The starting design is an 88-residue minibinder that lays two helices against a DUF7793 domain-containing protein from an uncultured Aureispira species. What follows describes computed structures and predicted changes in binding, none of them measured.

The target: MDKEKIVTGNIVNYLSRLDDIVEISDNEDWDQPNTLDAAKQDTLLFKKLVEGQRSKGVFIKVGDKHLSKELIHYYQTVEFGEVARALLINSFGSRIMGNLYLKLFGGKPNEAGRVVPIKLFTKKKEAIKWLLQEVKRAKQ

The starting binder: DDDDDDDDDEARKRRLYNLLRTLIDLAEYLKEEEKKSGDSDDGSESKKLKALRKIAKAYIKELKKEVKNYNSSELKKAIKELTKILKQ

Co-folded model of the target and the binder:
Amino acid sequence: MDKEKIVTGNIVNYLSRLDDIVEISDNEDWDQPNTLDAAKQDTLLFKKLVEGQRSKGVFIKVGDKHLSKELIHYYQTVEFGEVARALLINSFGSRIMGNLYLKLFGGKPNEAGRVVPIKLFTKKKEAIKWLLQEVKRAKQ
Amino acid sequence: DDDDDDDDDEARKRRLYNLLRTLIDLAEYLKEEEKKSGDSDDGSESKKLKALRKIAKAYIKELKKEVKNYNSSELKKAIKELTKILKQ
Repeated sequence: MDKEKIVTGNIVNYLSRLDDIVEISDNEDWDQPNTLDAAKQDTLLFKKLVEGQRSKGVFIKVGDKHLSKELIHYYQTVEFGEVARALLINSFGSRIMGNLYLKLFGGKPNEAGRVVPIKLFTKKKEAIKWLLQEVKRAKQ
Repeated sequence: DDDDDDDDDEARKRRLYNLLRTLIDLAEYLKEEEKKSGDSDDGSESKKLKALRKIAKAYIKELKKEVKNYNSSELKKAIKELTKILKQ
């Protein structure tokens, strides 16, 4: 498994792949409350990671940590600049959360007025294929 | 790689509890959004709350089944709280 660049955040970790995809997963070593400030710091790390690079697809392994009202609102509205977002739902809880997220917030503009395509997948390979298609489309 | 390490009951209980708490907070968030739109019709905000109730109702049976797998007062209390807030 090739690792291009790994950035450890507060709530999440980032893996910047060579193929214009950033993978996001829970930071399992994070034992502090998931505060809005911690999430905002993680957002800044993402933006620094992709600074000056081409548009990215984002692959999220949907986590199992509690999301407060503040974080739900923040993650719905924050502009990351990604061209597409794929959510991996491979557990009972992630299936519920992913479907709710998509039904409630899919197709809605973020704080920058952009509507980011969001799609659910049960298999990582299919998520990656779709993200690469979206990255290619964005370059046109 | 195999990133799943949910091979014990305590981890599964914690994940289920976190899920239930997140659903409760989502319901509270949507109720607050509904109040903010009170100077307009019961439009998109009311519809989001209805969608949450519909989806949660579809999963509530599975959630109760999962709670029954564990002898946990915290889980029983959380599923009861979720059920109550969704009926409001």

The binder's first helix follows a target loop from Asp64 to Ser68 and continues onto the helix beyond. Along the way, binder Asn18 and Thr22 hydrogen-bond to the loop's backbone, Asp25 to target His66, and Tyr29 to target His73. Beside this polar edge, binder Leu19 and Leu26 join the second helix's Leu52, Ile55, Tyr59 and Leu63 in covering a greasy target surface that includes Phe92, Ile96, Met97, Leu100 and Leu104.

Each step mutates the incumbent, the best design so far, and its mutations carry forward only if the variant takes over that role.

Is the variant with Asp4→Gln, Thr22→Ser and Glu33→Leu an improvement over the start? Yes, it is predicted to bind better, and it becomes the incumbent. Binder Ser22 keeps threonine's hydrogen bond to the backbone of target Leu67, Leu33 grazes target Leu104, and Gln4 makes no lasting contact. Binder Leu23 also comes to rest on target Met97, while Tyr29 replaces Leu26 against target Leu104. The helix may be settling more snugly, though no single mutation can take the credit.

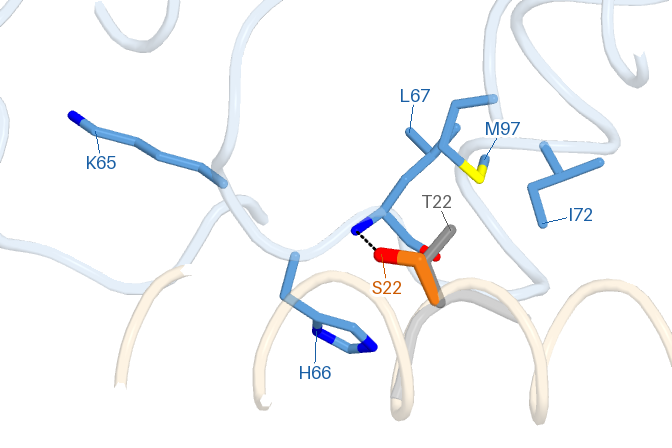
Thr22→Ser, with the old side chain in gray, the new one in orange, and target Lys65, His66, Leu67, Ile72 and Met97 in blue. The close-ups each come from a single predicted structure, whose polar contacts are dashed; a bond that most other predictions lack is treated as absent in the text.

Does the variant with Glu28→Arg, Leu33→Ile and Glu66→Asp lose affinity? Yes, the predicted loss is large. Binder position 28 lets go of target Lys69, whose positive charge may repel arginine, and the binder's shorter Asp66 no longer reaches target Phe92. Binder Ile33 only brushes target Leu104, as leucine does.

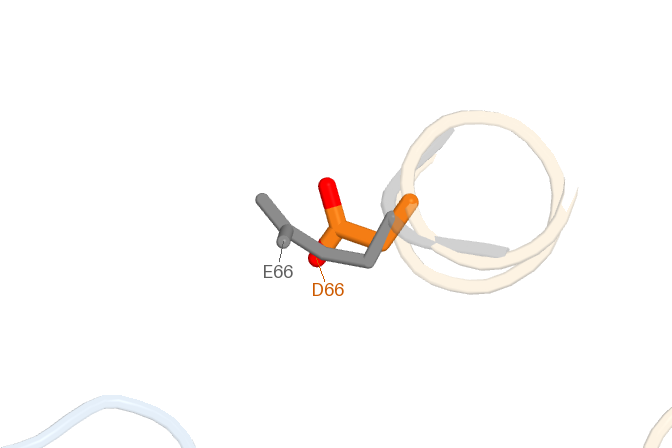
Glu66→Asp, with the old binder laid onto the new pose and no target residue near enough to draw.

Would Asn18→Arg, Asp25→Tyr and Ile55→His compromise the binder's hold? Yes, severely, according to the prediction. No reliable bound structure emerges, leaving only the old contacts as clues. Bulky side chains replace binder Asn18 and Asp25, which hydrogen-bond to the target loop, and a polar histidine replaces the isoleucine on target Leu100. Any of these could be responsible.

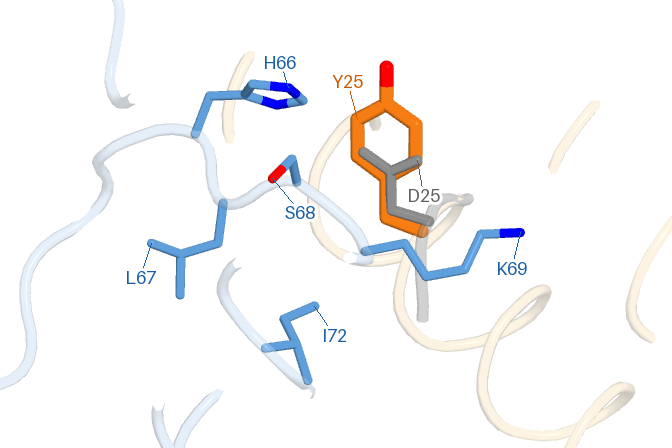
Asp25→Tyr beside target His66, Leu67, Ser68, Lys69 and Ile72.

Up, down or flat: where does binding go after Arg15→Thr, Tyr29→Phe, Glu45→Gln and Glu66→Ile? Far down, as computed. Without its hydroxyl, binder residue 29 loses its hydrogen bonds to target His73 and Gln76, and neutral Gln45 on the binder gives up a salt bridge to target Lys108. These look like the costly changes, since binder Thr15 gains a hydrogen bond to target Asp64 and Ile66 still meets target Phe92.

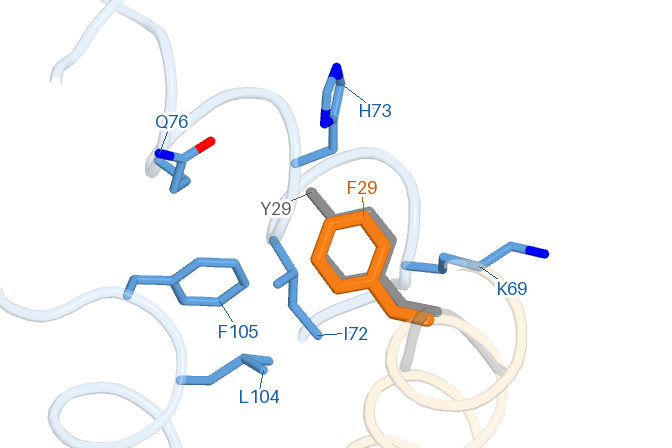
Tyr29→Phe among target Lys69, Ile72, His73, Gln76, Leu104 and Phe105.

Do Tyr29→Arg, Leu52→Arg and Leu63→Phe leave the target more firmly bound? No, the prediction is much less firmly, and the binder's placement is uncertain. Charged arginines replace the binder's Tyr29 and Leu52, both of which lie against target Leu104. That is plausibly a poor match for an oily surface, though the larger ring at binder position 63 may also contribute.

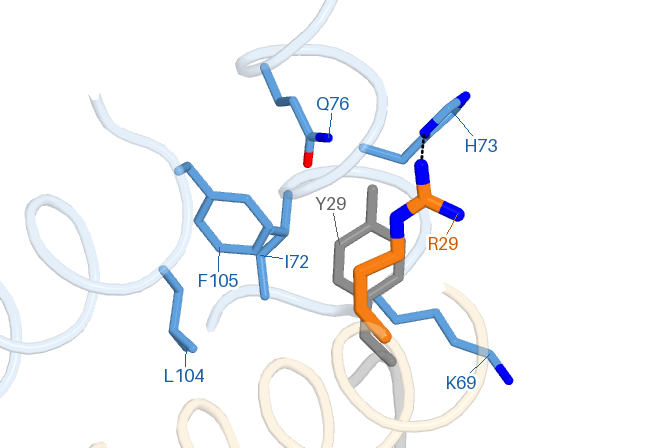
Tyr29→Arg with target Lys69, Ile72, His73, Gln76, Leu104 and Phe105.

Do Arg15→Ser, Glu32→Met and Ile55→Val weaken or strengthen the grip? Neither: the modelled grip is essentially unchanged, so the incumbent stays. Binder Val55 still reaches target Leu100 and Lys103, and binder Ser15 adds a hydrogen bond to target Asp64. The salt bridge from binder Glu32 to target Lys69 disappears, so it is either worth little or compensated for.

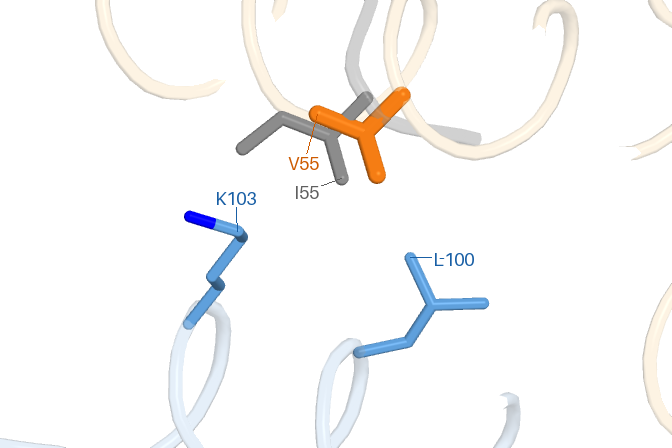
Ile55→Val next to target Leu100 and Lys103.

Is the combination of Ser22→Leu, Leu26→Met, Leu33→Tyr and Leu63→Val an improvement? No, it is predicted to be a long way backward, with no trustworthy pose. Binder Ser22 sits close against the backbone of target Leu67. Leucine there has no hydroxyl and may crowd the loop, although the other mutations cannot be ruled out.

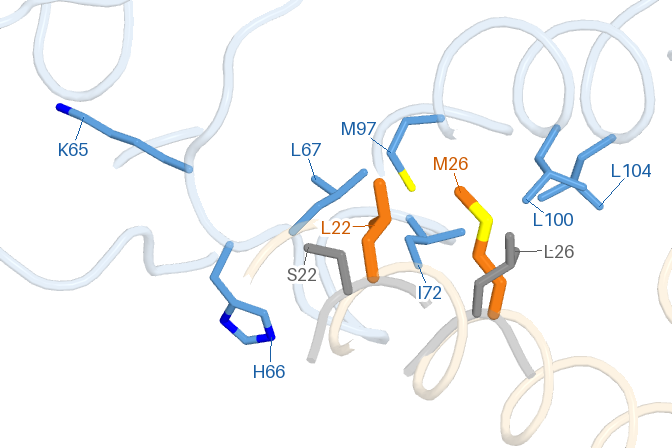
Ser22→Leu and Leu26→Met laid onto the incumbent's pose, near target His66, Leu67, Ile72, Met97 and Leu100.

Does the binder lose affinity with Arg15→Ser, Leu26→Met, Tyr29→Phe and Leu63→Met? Yes, predicted affinity falls. The methionines preserve the leucines' contacts, and binder Met26 even adds target Leu104. Binder Phe29, however, again lacks the hydrogen bonds to target His73 and Gln76, which strengthens the suspicion that tyrosine's hydroxyl matters.

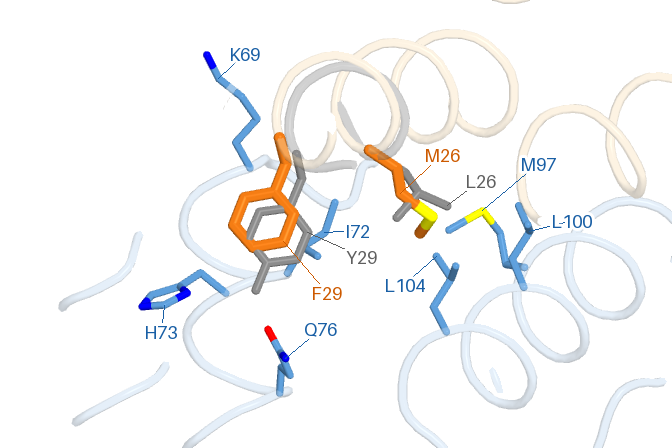
Tyr29→Phe and Leu26→Met with target Ile72, His73, Gln76, Leu100 and Leu104.

Would Leu63→Phe alone compromise the hold? Yes, it is expected to loosen it greatly. The ring meets the same target residues as leucine, Phe92 and Ile96, while farther off, target Leu104 trades binder Tyr29 for Leu26. The extra bulk may shift the binder, but the contacts do not explain so large a drop.

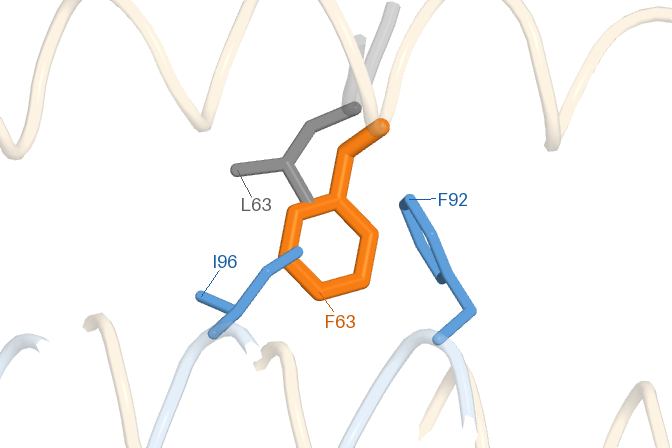
Leu63→Phe against target Phe92 and Ile96.

Is binding up, down or flat after Leu26→Ile, Glu62→Asn and Glu66→Asp? Down, in the prediction. Binder position 62 loses its salt bridge to target Arg95, and binder Asp66 hardly reaches target Phe92. Binder Ile26, branched closer to the backbone, swaps target Leu100 for Met97. Binder Leu19, Ser22 and Leu23 also shed contacts, suggesting a looser fit along the first helix.

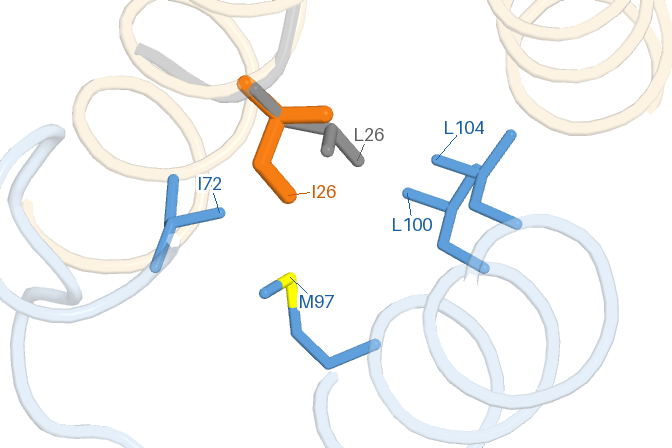
Leu26→Ile among target Ile72, Met97, Leu100 and Leu104.

Is the target held more firmly after Tyr29→Trp, Glu32→Arg, Glu62→Phe and Glu66→Gln? No, the computed hold is far weaker, and the complex has no dependable arrangement. Tryptophan cannot reproduce the tyrosine hydroxyl, and the binder glutamates that pair with target Lys69 and Arg95 are gone. Poorer shape and poorer charge matching are both plausible causes.

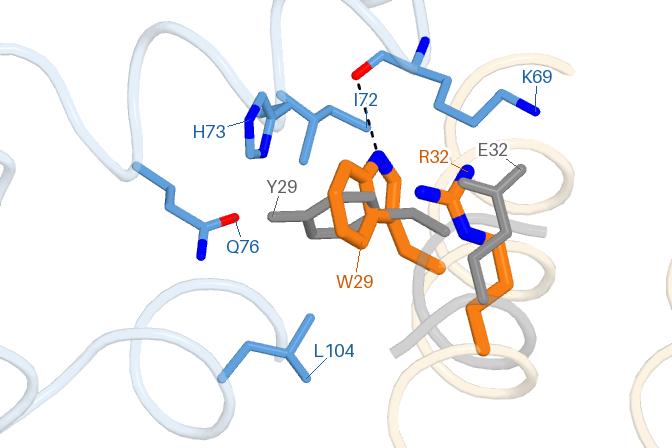
Tyr29→Trp and Glu32→Arg with target Lys69, Ile72, His73, Gln76 and Leu104.

Do Asp25→Gln, Glu32→Arg and Tyr59→Glu strengthen the grip or weaken it? They are predicted to weaken it sharply, leaving the pose unresolved. In the incumbent, Tyr59 covers target Ile96 and Leu100, where a charged glutamate would probably be unwelcome. The other mutations strip negative charge from beside target Lys69 and add a positive one.

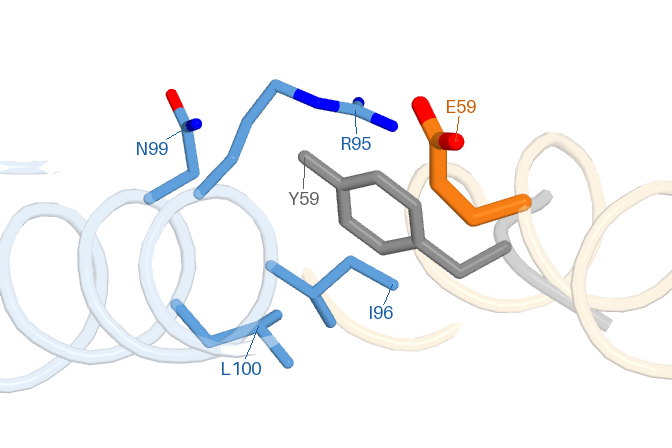
Tyr59→Glu laid onto the incumbent's pose, beside target Arg95, Ile96, Asn99 and Leu100.

Does the variant with Arg15→Lys, Asp25→Asn and Glu62→Ala improve on the incumbent? No, predicted binding slips backward. Binder Lys15 stays on target Asp64, and binder Asn25 keeps the hydrogen bond to target His66 while adding one to the loop's backbone. Lost charge may be the cause: binder Ala62 cannot pair with target Arg95, and position 25 is now neutral beside target Lys69.

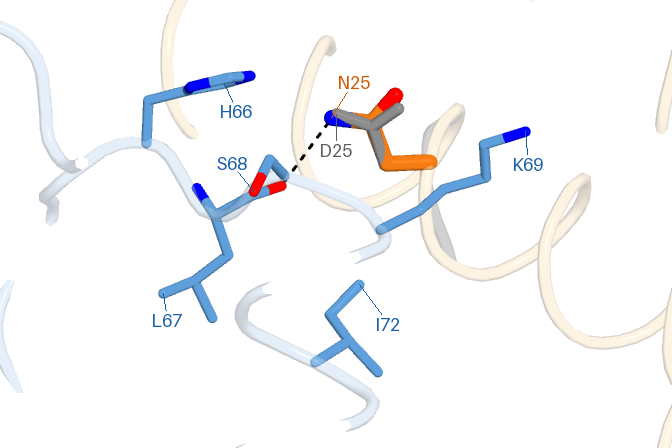
Asp25→Asn with target His66, Leu67, Ser68, Lys69 and Ile72.

Is affinity lost with Arg15→Asn, Arg21→Ser, Ser22→Trp and Leu26→Tyr? Yes, a great deal by prediction, and the binder cannot be placed with confidence. Tryptophan is a natural suspect, since it needs far more room than serine beside target Leu67 and Met97, but this step does not isolate it.

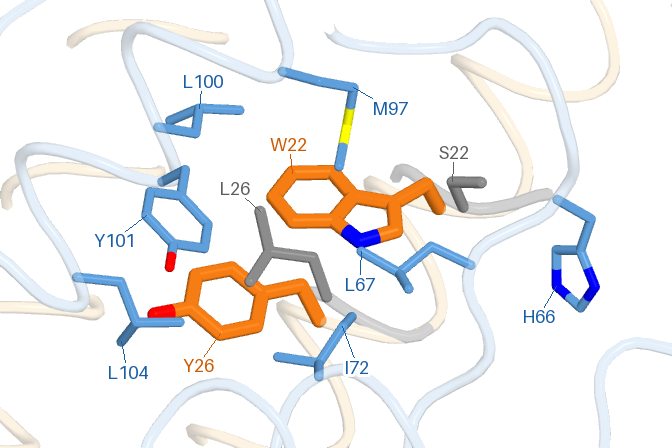
Ser22→Trp and Leu26→Tyr laid onto the incumbent's pose, near target Leu67, Ile72, Met97, Leu100 and Tyr101.

Would Glu32→His compromise the hold? Probably not: the modelled hold stays about the same, and the incumbent remains. Histidine abandons the salt bridge to target Lys69 and finds no steady replacement. That pairing seems to add little, as is common for salt bridges exposed to water.

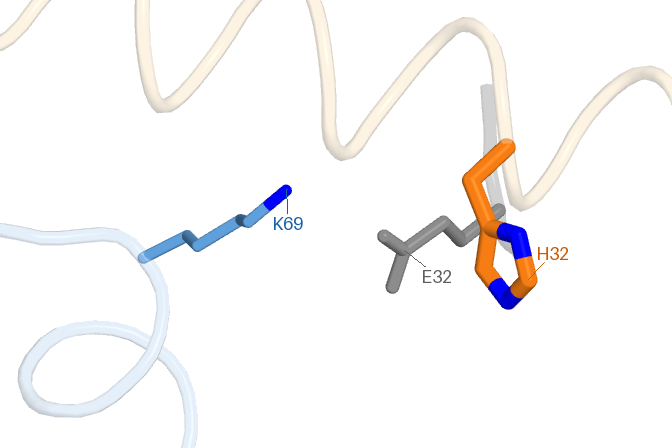
Glu32→His near target Lys69.

Up, down or flat after Arg21→His, Ser22→Ala, Leu26→Phe and Ile55→Ala? Predicted binding is flat, so the variant is set aside. Binder Phe26 spreads over target Leu100, Tyr101 and Leu104, and binder Ala56 takes over target Leu100 from position 55. Meanwhile, binder positions 18 and 22 lose their hydrogen bonds to the target loop. Gains and losses may be cancelling.

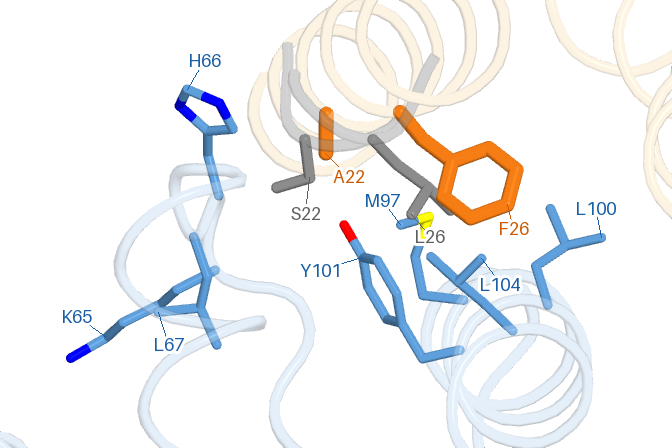
Ser22→Ala and Leu26→Phe with target His66, Leu67, Met97, Leu100, Tyr101 and Leu104.

Is Leu26→Phe by itself an improvement? Yes, predicted binding improves, and this becomes the incumbent. The ring keeps leucine's contacts with target Ile72 and Leu100 and extends to target Leu104, which binder Leu33 now also presses against. Phenylalanine appears to fill this hydrophobic space better, and here the hydrogen bonds to the loop survive.

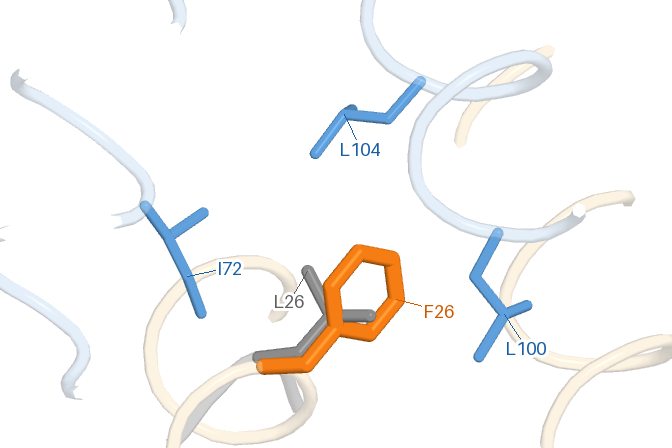
Leu26→Phe among target Ile72, Leu100 and Leu104.

Does the variant with Arg15→Gly, Arg21→Tyr and Leu23→Tyr lose affinity? Yes, computed affinity drops steeply. Binder positions 15 and 21 nearly lose touch with target Asp64 and His66, respectively. Binder Tyr23 adds target Leu100 to its neighbours, but may pay for bringing a hydroxyl into an oily patch. Glycine could also destabilize the helix.

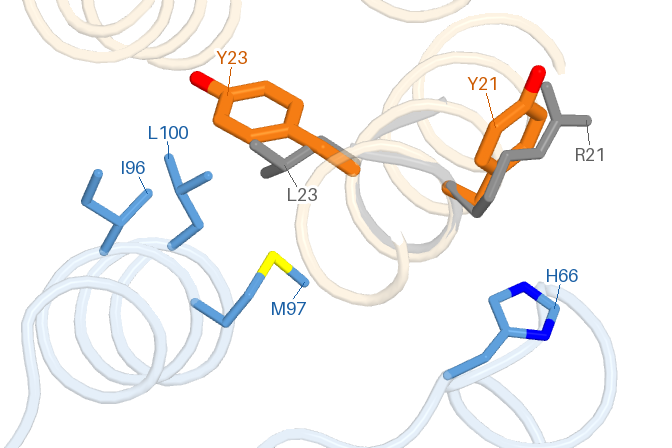
Leu23→Tyr and Arg21→Tyr with target His66, Ile96, Met97 and Leu100.

Do Lys48→Arg, Leu52→Val, Glu62→Asp and Leu63→Val leave the target more firmly bound? Yes, more firmly in the prediction, and all four carry forward. Where binder Lys48 has no steady partner, arginine hydrogen-bonds to the backbone of target Lys103 and Leu104, despite the like charge of target Lys108 nearby. Binder Val52 gives up target Leu100, Val63 stays on target Phe92, and Asp62 only skims that ring. Binder Leu19 gains target Ile96, and Tyr59 gains target Asn99. The new hydrogen bonds are an appealing explanation, but their effect cannot be separated from that of the shorter side chains.

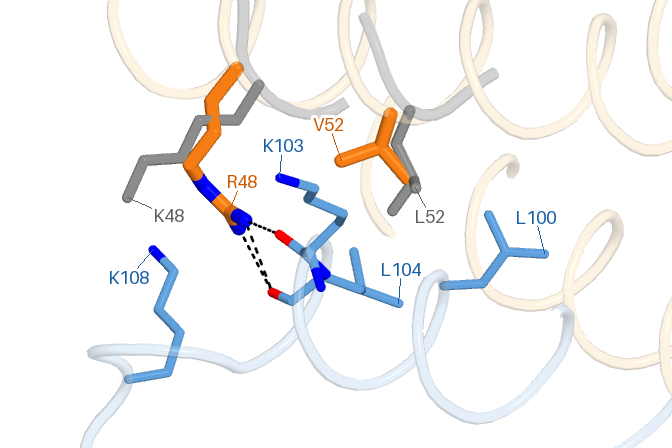
Leu52→Val and Lys48→Arg beside target Leu100, Lys103, Leu104 and Lys108.

This is the best design overall, predicted to bind far better than the start. It carries Asp4→Gln, Thr22→Ser, Leu26→Phe, Glu33→Leu, Lys48→Arg, Leu52→Val, Glu62→Asp and Leu63→Val.

Its sequence: DDDQDDDDDEARKRRLYNLLRSLIDFAEYLKELEKKSGDSDDGSESKRLKAVRKIAKAYIKDVKKEVKNYNSSELKKAIKELTKILKQ

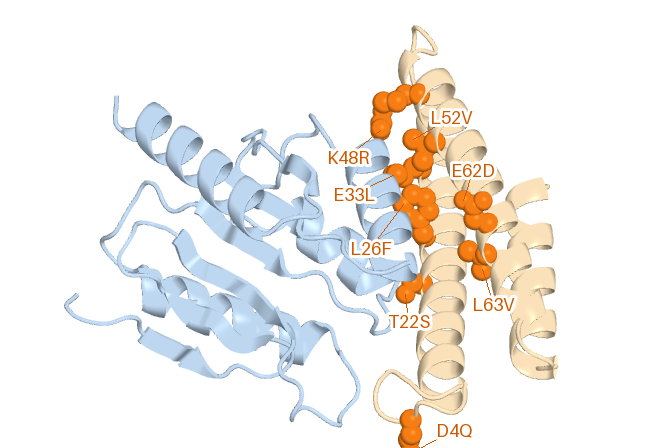
The whole final complex, with the target in pale blue, the binder in pale orange, and side chains that differ from the start as orange spheres.

Against this target, the predictions favor a well-fitted hydrophobic centre edged with hydrogen bonds. Binder Leu19, Leu23, Phe26 and Tyr59 cover the target's greasy stretch from Phe92 to Leu104, and phenylalanine at 26 is the only gain traced to a single mutation. Along the edge, the favored binder residues are Asn18, a small side chain such as serine at 22, Asp25, and Tyr29 with its hydroxyl facing target His73. On the binder's second helix, the best combination has arginine at 48 reaching the target's backbone and compact aliphatic residues at 52 and 63. Binder position 32 can do without its salt bridge, and 55 appears to tolerate a smaller side chain.

The clearest thing to avoid in the binder is phenylalanine at 63, which lowers predicted binding sharply on its own. With less certainty, because these mutations come in groups, the predictions also disfavor bulk at 22, replacing Tyr29, putting charges at 52 or 59, and removing the acids at 25 and 62 that sit near the target's basic residues.